# Nanobody variants against a DUF4272 domain-containing protein

The target is a DUF4272 domain-containing protein from Gammaproteobacteria.

Target sequence: MDYQIIRKNHVAALADDGFKVSPGLPLSHEKQPVWQLRSREEIAARLFALDALITWVLMTEENAPSERIRGYVARNHLRDYMTEQERCIMDFQRESAAHWHTSTIGWRLENMWALAWVLGFEMKPQVNIGQLPDSITQAMIFEFLPGLNASIQDLLEQHKSRSFEEVAELEDLFYCAHNAVRSAQNGGDTVPEHYDPIVDGGTIHERRHSLTWCLSPGVSWEETNLRT

Starting nanobody, numbered sequentially along the chain: QLQLQESGPGLVKPSETLSLTCTVSGGSVGGYLVSNGWIRQPPGKGLEWIGDIYIGGTTKYNPSLENRVTISVDTSKNQFSLKLSSVTAADTAVYYCARSAFDIEGRGRIDVRGQGTLVTVSS

The predicted pose of the binder on its target:
């Protein structure tokens, strides 16, 4: 794939949307130790881990019983794909987890959108929409994900994952947008007029985190290099 | 375009329960990155936060009101509501429903607000 042509097209498209990318921005892969797509199984495990976290914090016991969620986590070995903080959240009682994390855990849905797309979810992550629309969340959680009784293999058998080239192209778009967002966070006039560089721009960061992580095998979630 | 509209009685007698409904149009009342809530502005005073409800039913209320306030959601009607019990003249205010978006640190800002409805507590 020709990264220079892809980059030029992205910079032009982003400018049309009101995002101003820094001149001479390096290629994202130049900042990463390895640049190839993680296995489908690893990506699915991370997606399922985030699904379990979202469900633990945001769903009621009636709609998602705790023993069902714990079974989902155990069956798929999801604790190995959680950060230490995420494992701590899972160790809270449901009411405590909701009390402390309900206002912040929803940001993981932005990570989930990009991971799901890599695994075959049809709705492509976008740059200039701000937070994940409710309709996409519903499609991802209740139609794409196979439910709390399922295994990772159930998901992988039903969907065809994106190619390395497709993922790398979208990662470059989000890398460019992330640069514009960070410039705006530092006082630049580099995002559209109605685009909040903190709240809307946070979505770029989270979607990019997932895409870059998918292309950085051997690098932990927390050590993924998101410098622009 | 998401819009919020308050509805409910404009006059409530002391000691009774103030009950308001917010109807959401152009979008869903549900959302994982947002909360739905209520603020009010008494005559000649600043805005006062009443409380928020999150998807899944978790609520957070202003401590000064929490013993008297209930916020609930009806997803089938795409609405959320406020009940404030045992009202007095001090509860006379313009009441606004609002939708808040949260940054990654959990700090909220109002994304959309209704036009407001005056509720007067009087005999």
């Amino acid at each position: 794939m020709d990264y220079q042509i892809i980059r030029k097209n992205h910079v032009a498209a982003l400018a049309d949307d009101g995002f101003k990318v820094s001149p001479g921005l390096p290629l994202s892969h130049e900042k990463q130790p390895v640049w190839q797509l993680r296995s489908r199984e690893e990506i699915a495990a991370r997606l399922f881990a985030l699904d379990a976290l979202i469900t633990w914090v945001l769903m009621t016991e009636e709609n998602a019983p705790s023993e069902r969620i714990r079974g989902y986590v155990a069956r798929n070995h999801l604790r190995d794909y959680m950060t230490e903080q995420e494992r701590c959240i899972m160790d809270f009682q449901r009411e405590s987890a909701a009390h402390w994390h309900t206002s912040t855990i929803g940001w993981r849905l932005e990570n989930m959108w990009a991971l799901a797309w890599v695994l075959g979810f049809e709705m492509k992550p976008q740059v200039n929409i701000g937070q994940l629309p409710d309709s996409i969340t519903q499609a991802m959680i209740f139609e794409f994900l196979p439910g709390l009784n399922a295994s990772i293999q159930d998901l992988l058998e039903q969907h065809k994952s994106r190619s390395f080239e497709e993922v790398a192209e979208l990662e470059d778009l989000f890398y460019c947008a992330h640069n514009a967002v960070r410039s705006a966070q530092n006082g630049g006039d580099t995002v559209p007029e109605h685009y909040d560089p903190i709240v809307d721009g946070g979505t770029i960061h989270e979607r990019r985190h997932s895409l870059t992580w998918c292309l950085s095998p051997g690098v932990s979630w927390e050590e993924t290099n998101l410098r622009t | 375009q998401l819009q919020l509209q308050e509805s409910g009685p404009g006059l409530v007698k002391p000691s009774e329960t103030l009950s308001l409904t917010c109807t959401v149009s152009g979008g869903s009342v549900g959302g994982y990155l947002v909360s739905n809530g209520w603020i009010r502005q008494p005559p000649g005073k600043g805005l006062e936060w009443i409380g928020d409800i999150y998807i899944g039913g978790t609520t957070k209320y202003n401590p000064s009101l929490e013993n008297r306030v209930t916020i609930s959601v009806d997803t089938s009607k795409n609405q959320f509501s406020l009940k404030l019990s045992s009202v007095t003249a001090a509860d006379t205010a313009v009441y606004y429903c609002a939708r808040s978006a949260f940054d990654i640190e959990g700090r909220g800002r109002i994304d959309v607000r209704g036009q407001g409805t005056l509720v007067t507590v009087s005999s």

All structures here are predicted, and every binding outcome is computed from them rather than measured.

## Across the three CDR loops

The first variant combines p.Tyr54Asn in CDR2 with p.Asp103Phe in CDR3. The starting binder has no reliable pose, so neither original residue has assignable contacts. With both mutations introduced, predicted affinity falls. The variant cannot be placed reliably either, which leaves the loss unexplained. The starting design remains the incumbent, the best so far and the parent of the next variant.

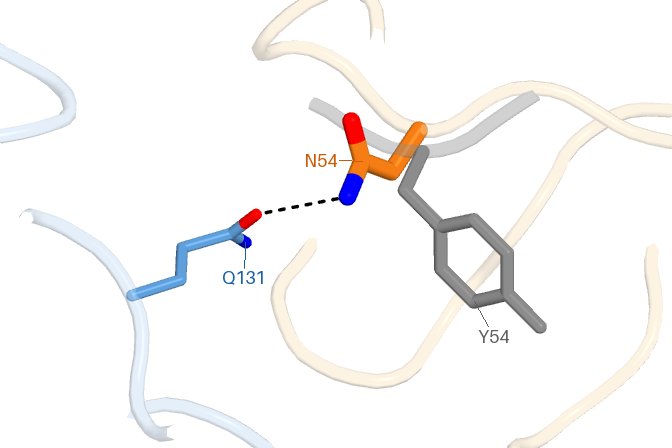
The p.Tyr54Asn site near target Gln131, with the old binder laid onto the new pose, the old side chain gray, the new one orange and the target blue. The close-ups each come from a single predicted structure, whose polar contacts are dashed; some don't hold up in repeat predictions, and the text doesn't count them.

The mutation p.Val34Tyr replaces a CDR1 valine whose contacts are likewise unknown. The prediction flags a large possible gain in affinity, and the variant becomes the incumbent. The binder now adopts a credible pose, although Tyr34 only grazes target Gln131 and Val199. So little contact hardly explains the gain; the larger ring may instead help organize the binding loops.

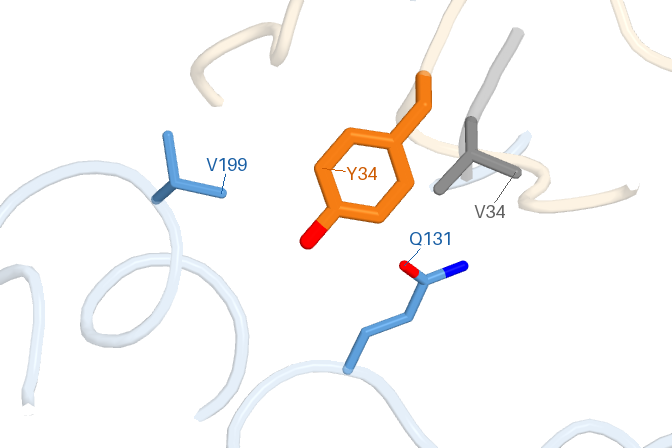
The p.Val34Tyr site with target Gln131 and Val199.

In CDR3, p.Ala101Arg and p.Ile104Arg come together. Binder Ala101 rests on target Val199, while Ile104 lies against target Trp107, Gly202, His205 and Glu206. After these mutations, the binder is predicted to bind more tightly, and both are carried forward. Arg101 keeps the Val199 contact and forms a salt bridge with target Asp200. Arg104 packs against target Trp107, His205 and Glu206, adding a hydrogen bond to the histidine and a salt bridge to the glutamate.

Arginine plausibly suits both sites because its long stem can pack while its charged tip reaches a carboxylate. Neither mutation can be credited alone, however. Binder Tyr32 also shifts, leaving target Gly106, Glu110 and Gln131 for Leu58 and Thr137.

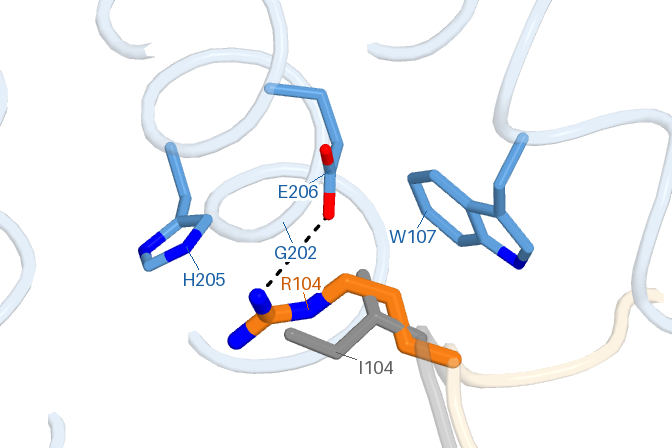
The p.Ile104Arg site with target Trp107, Gly202, His205 and Glu206.

## The CDR2 and CDR1 surfaces

The mutation p.Tyr54Arg replaces a ring that lies on target Thr102 and Ser103. If it is introduced, the computed verdict is severe impairment, so the incumbent stays. Arg54 still meets Thr102 and hydrogen-bonds to Ser103, but no longer packs against that serine. Binder Lys60 also loses its hydrogen bond to the backbone of target His99. A new polar contact apparently cannot replace the fit of tyrosine against this loop.

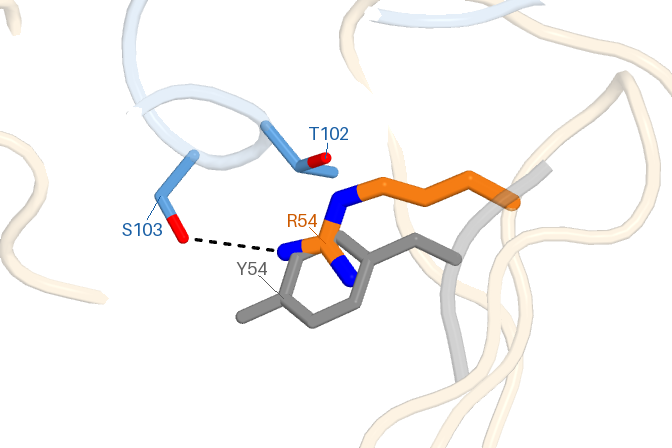
The p.Tyr54Arg site with target Thr102 and Ser103.

Binder Thr58 also rests on target Thr102, and p.Thr58Val exchanges its hydroxyl for a methyl group. Grafting this mutation onto the incumbent loosens its predicted grip, and threonine is retained. Val58 only brushes target Ala98 and Thr102. Since the two side chains are similar in size, polarity may matter here.

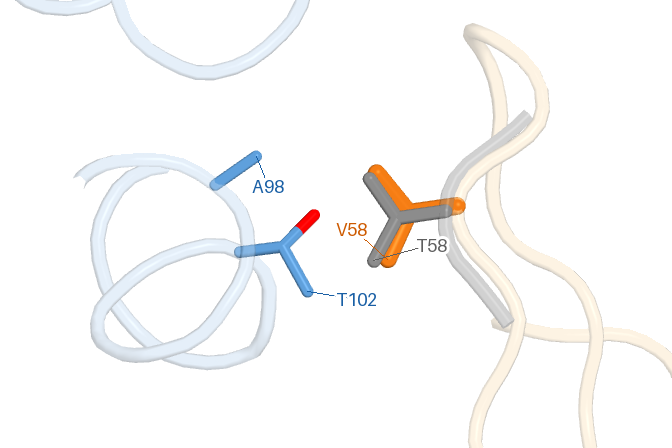
The p.Thr58Val site with target Ala98 and Thr102.

In CDR1, p.Tyr32Phe removes the hydroxyl from a ring nestled against target Leu58, Met59, Leu109 and Thr137. With this mutation, modelled affinity falls sharply, and tyrosine stays. Phe32 touches the same residues, although binder Arg109 loses its salt bridge to target Asp196. The local contacts do not explain the drop; the hydroxyl may help position the loop.

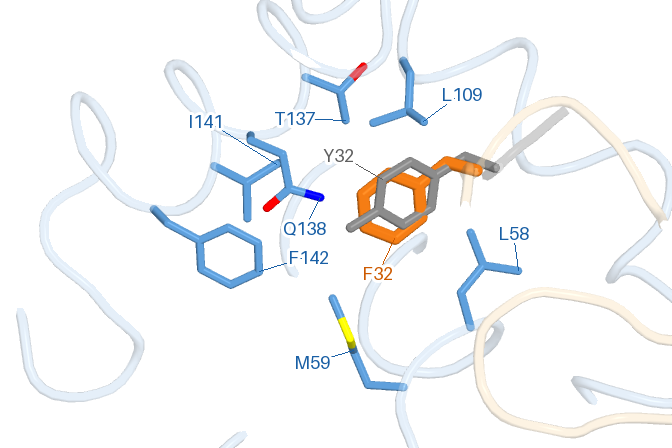
The p.Tyr32Phe site with target residues including Leu58, Met59, Leu109 and Thr137.

## The charged residues of CDR3

The mutation p.Arg104His alters the residue that lies against target Trp107, hydrogen-bonds to His205 and pairs with Glu206. It is flagged for a possible loss of predicted affinity and is set aside. His104 keeps only the Trp107 contact. Shorter and mostly neutral, histidine probably lacks both the reach and the charge to engage the target helix bearing Glu206.

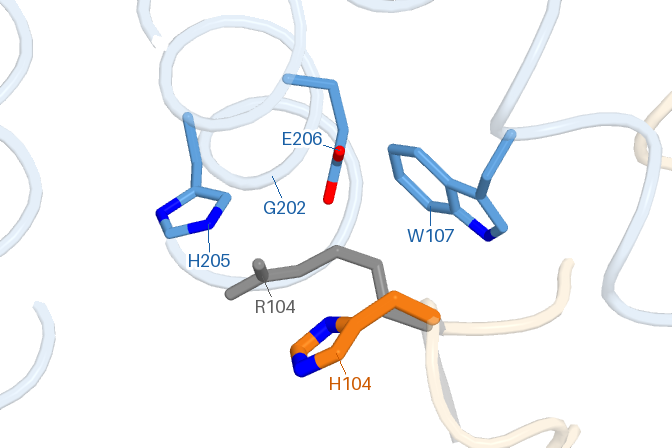
The p.Arg104His site with target Trp107, Gly202, His205 and Glu206.

The next variant pairs p.Asp103Gly with p.Arg104Gly. Binder Asp103 makes a backbone hydrogen bond to target Trp107, beside the Arg104 contacts just described. After this double mutation, the binder is expected to bind far more loosely, and the incumbent stands. No dependable pose remains. Lost side-chain contacts and a more flexible loop could both contribute, but the effects of the two mutations cannot be separated.

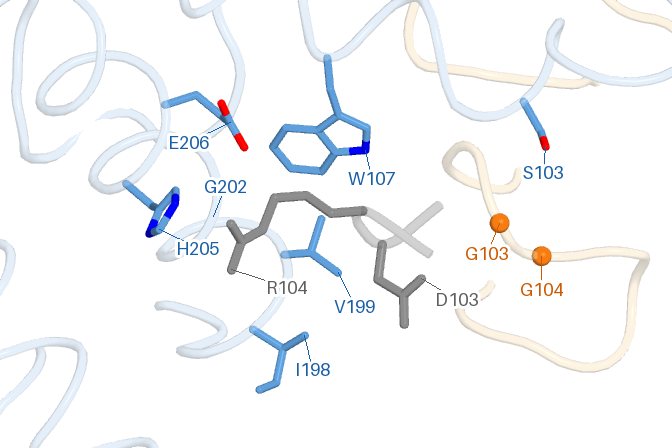
The p.Asp103Gly and p.Arg104Gly variant laid onto the earlier design's pose, with target residues including Trp107, His205 and Glu206.

The mutation p.Arg109Gly removes the binder side chain that forms a salt bridge with target Asp196. If it is introduced, the predicted verdict is essentially no change, and the incumbent keeps its arginine. Gly109 makes no consistent contact with the target. This bridge seems dispensable, perhaps because its attraction barely repays the cost of drawing two charges out of water.

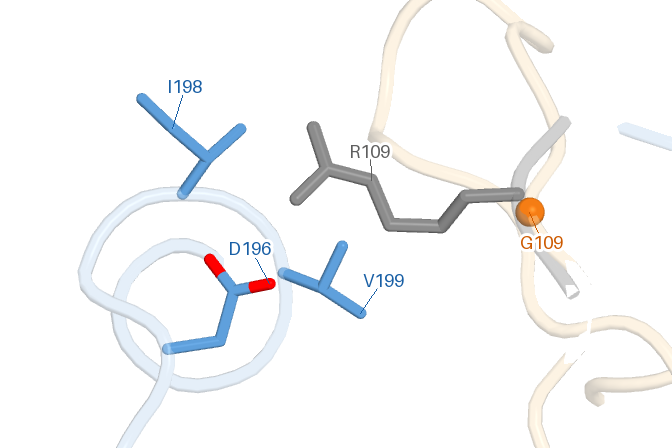
The p.Arg109Gly site with target Asp196, Ile198 and Val199.

## Around target Ser103, Trp107 and Gln131

The mutations p.Tyr54Glu and p.Phe102Trp change two binder residues that meet target Ser103. Tyr54 also touches target Thr102, and Phe102 makes a backbone hydrogen bond to target Trp107. Grafting the pair onto the incumbent greatly loosens its modelled grip, so neither is kept. Both new residues retain their packing partners, but the backbone bond disappears. Binder Ile55 also parts from target Leu58, and binder Lys60 loses its bond to target His99. Added charge at 54 or added bulk at 102 may unseat the loops.

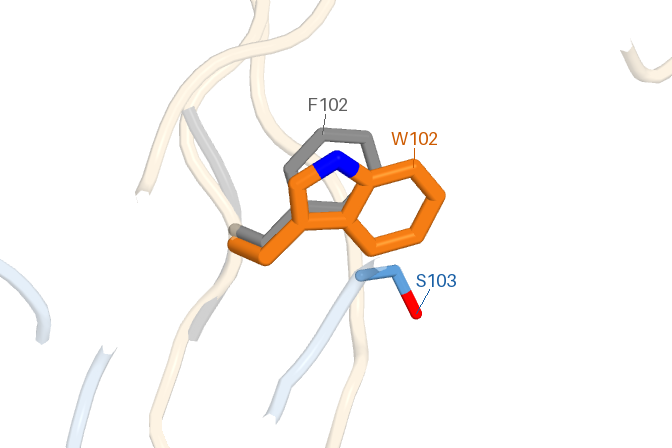
The p.Phe102Trp site with target Ser103.

In CDR1, p.Leu33Tyr replaces a leucine lying against target Gly106, Trp107 and Gln131. With tyrosine introduced, predicted affinity holds roughly steady, and leucine stays. Tyr33 preserves those contacts, packs against target Glu110, and hydrogen-bonds to both Glu110 and the Gly106 backbone. Binder Tyr34 gains a hydrogen bond to target Gln131. These bonds may merely replace ones to water, leaving little net benefit.

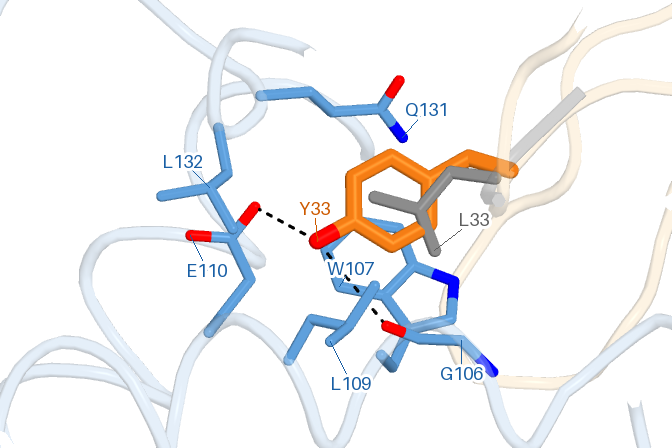
The p.Leu33Tyr site with target residues including Gly106, Trp107, Glu110 and Gln131.

The mutation p.Phe102Leu changes the residue that rests on target Ser103 and shares a backbone hydrogen bond with Trp107. The prediction flags a possible affinity gain, and this variant becomes the incumbent. Leu102 keeps both interactions and adds a backbone hydrogen bond to target Gln131. The smaller side chain may let the CDR3 main chain settle more closely.

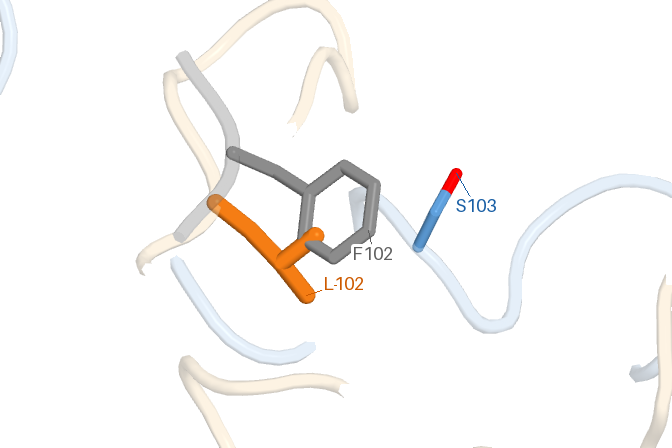
The p.Phe102Leu site with target Ser103.

Another variant combines p.Lys60Gln with p.Arg101Met. Binder Lys60 now only skims target His99, Thr102 and Ser103, whereas Arg101 contacts target Val199 and pairs with Asp200. After these mutations, the binder is predicted to bind more loosely, and both are dropped. Gln60 has no lasting target contact, and Met101 lies against target Gln131 instead of its former partners. The missing salt bridge is a plausible cause, though the change at 60 may contribute.

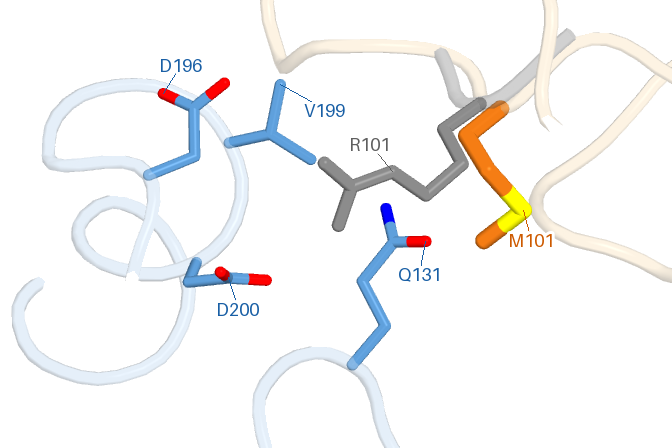
The p.Arg101Met site with target Gln131, Asp196, Val199 and Asp200.

The mutation p.Tyr54Trp enlarges the ring covering target Thr102 and Ser103. If it is introduced, the computed verdict is impairment, and tyrosine remains. Trp54 keeps both contacts, but binder Leu33 separates from target Trp107, and binder Ile55 from target Leu58. Given the arginine result as well, this site seems to favor the particular size and shape of tyrosine.

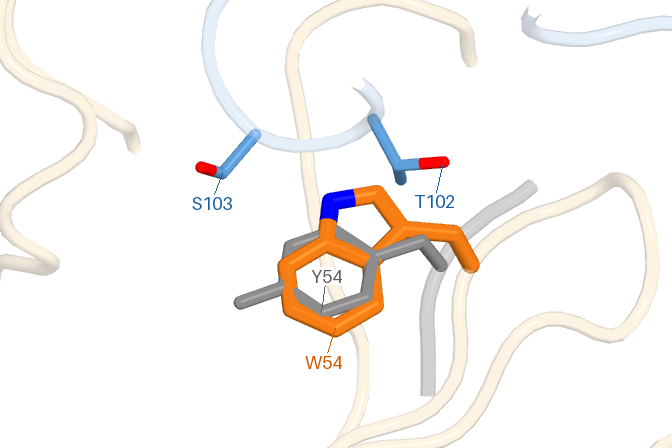
The p.Tyr54Trp site with target Thr102 and Ser103.

## The whole interface

The best design carries p.Val34Tyr, p.Ala101Arg, p.Phe102Leu and p.Ile104Arg. Its interface is modelled with confidence, and its predicted binding is far better than that of the start.

Final sequence: QLQLQESGPGLVKPSETLSLTCTVSGGSVGGYLYSNGWIRQPPGKGLEWIGDIYIGGTTKYNPSLENRVTISVDTSKNQFSLKLSSVTAADTAVYYCARSRLDREGRGRIDVRGQGTLVTVSS

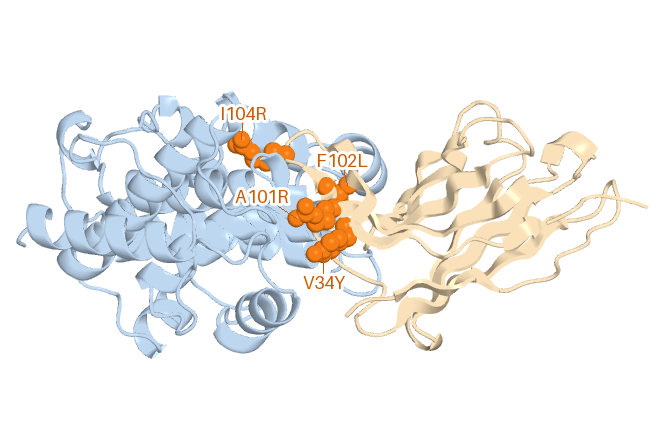
The final complex, with the target pale blue, the binder pale orange and side chains that differ from the start as orange spheres.

The predictions favor a CDR3 with arginines at 101 and 104, facing target Asp200 and Glu206. Between them, binder Leu102 and Asp103 make backbone hydrogen bonds to target Trp107, with leucine preferred over phenylalanine at 102. In CDR1, they favor tyrosine at 32, against target Leu58, Leu109 and Thr137, and at 34, despite its scant contact. Position 33 accepts leucine or tyrosine. In CDR2, Tyr54 and Thr58 suit the target loop around Thr102, while Ile55 meets target Leu58.

The predictions argue against removing the hydroxyls at binder positions 32 and 58, replacing Tyr54, or shortening Arg104. Contacts alone are an uncertain guide: adding hydrogen bonds at binder position 33 or deleting the salt bridge at 109 leaves expected affinity about the same.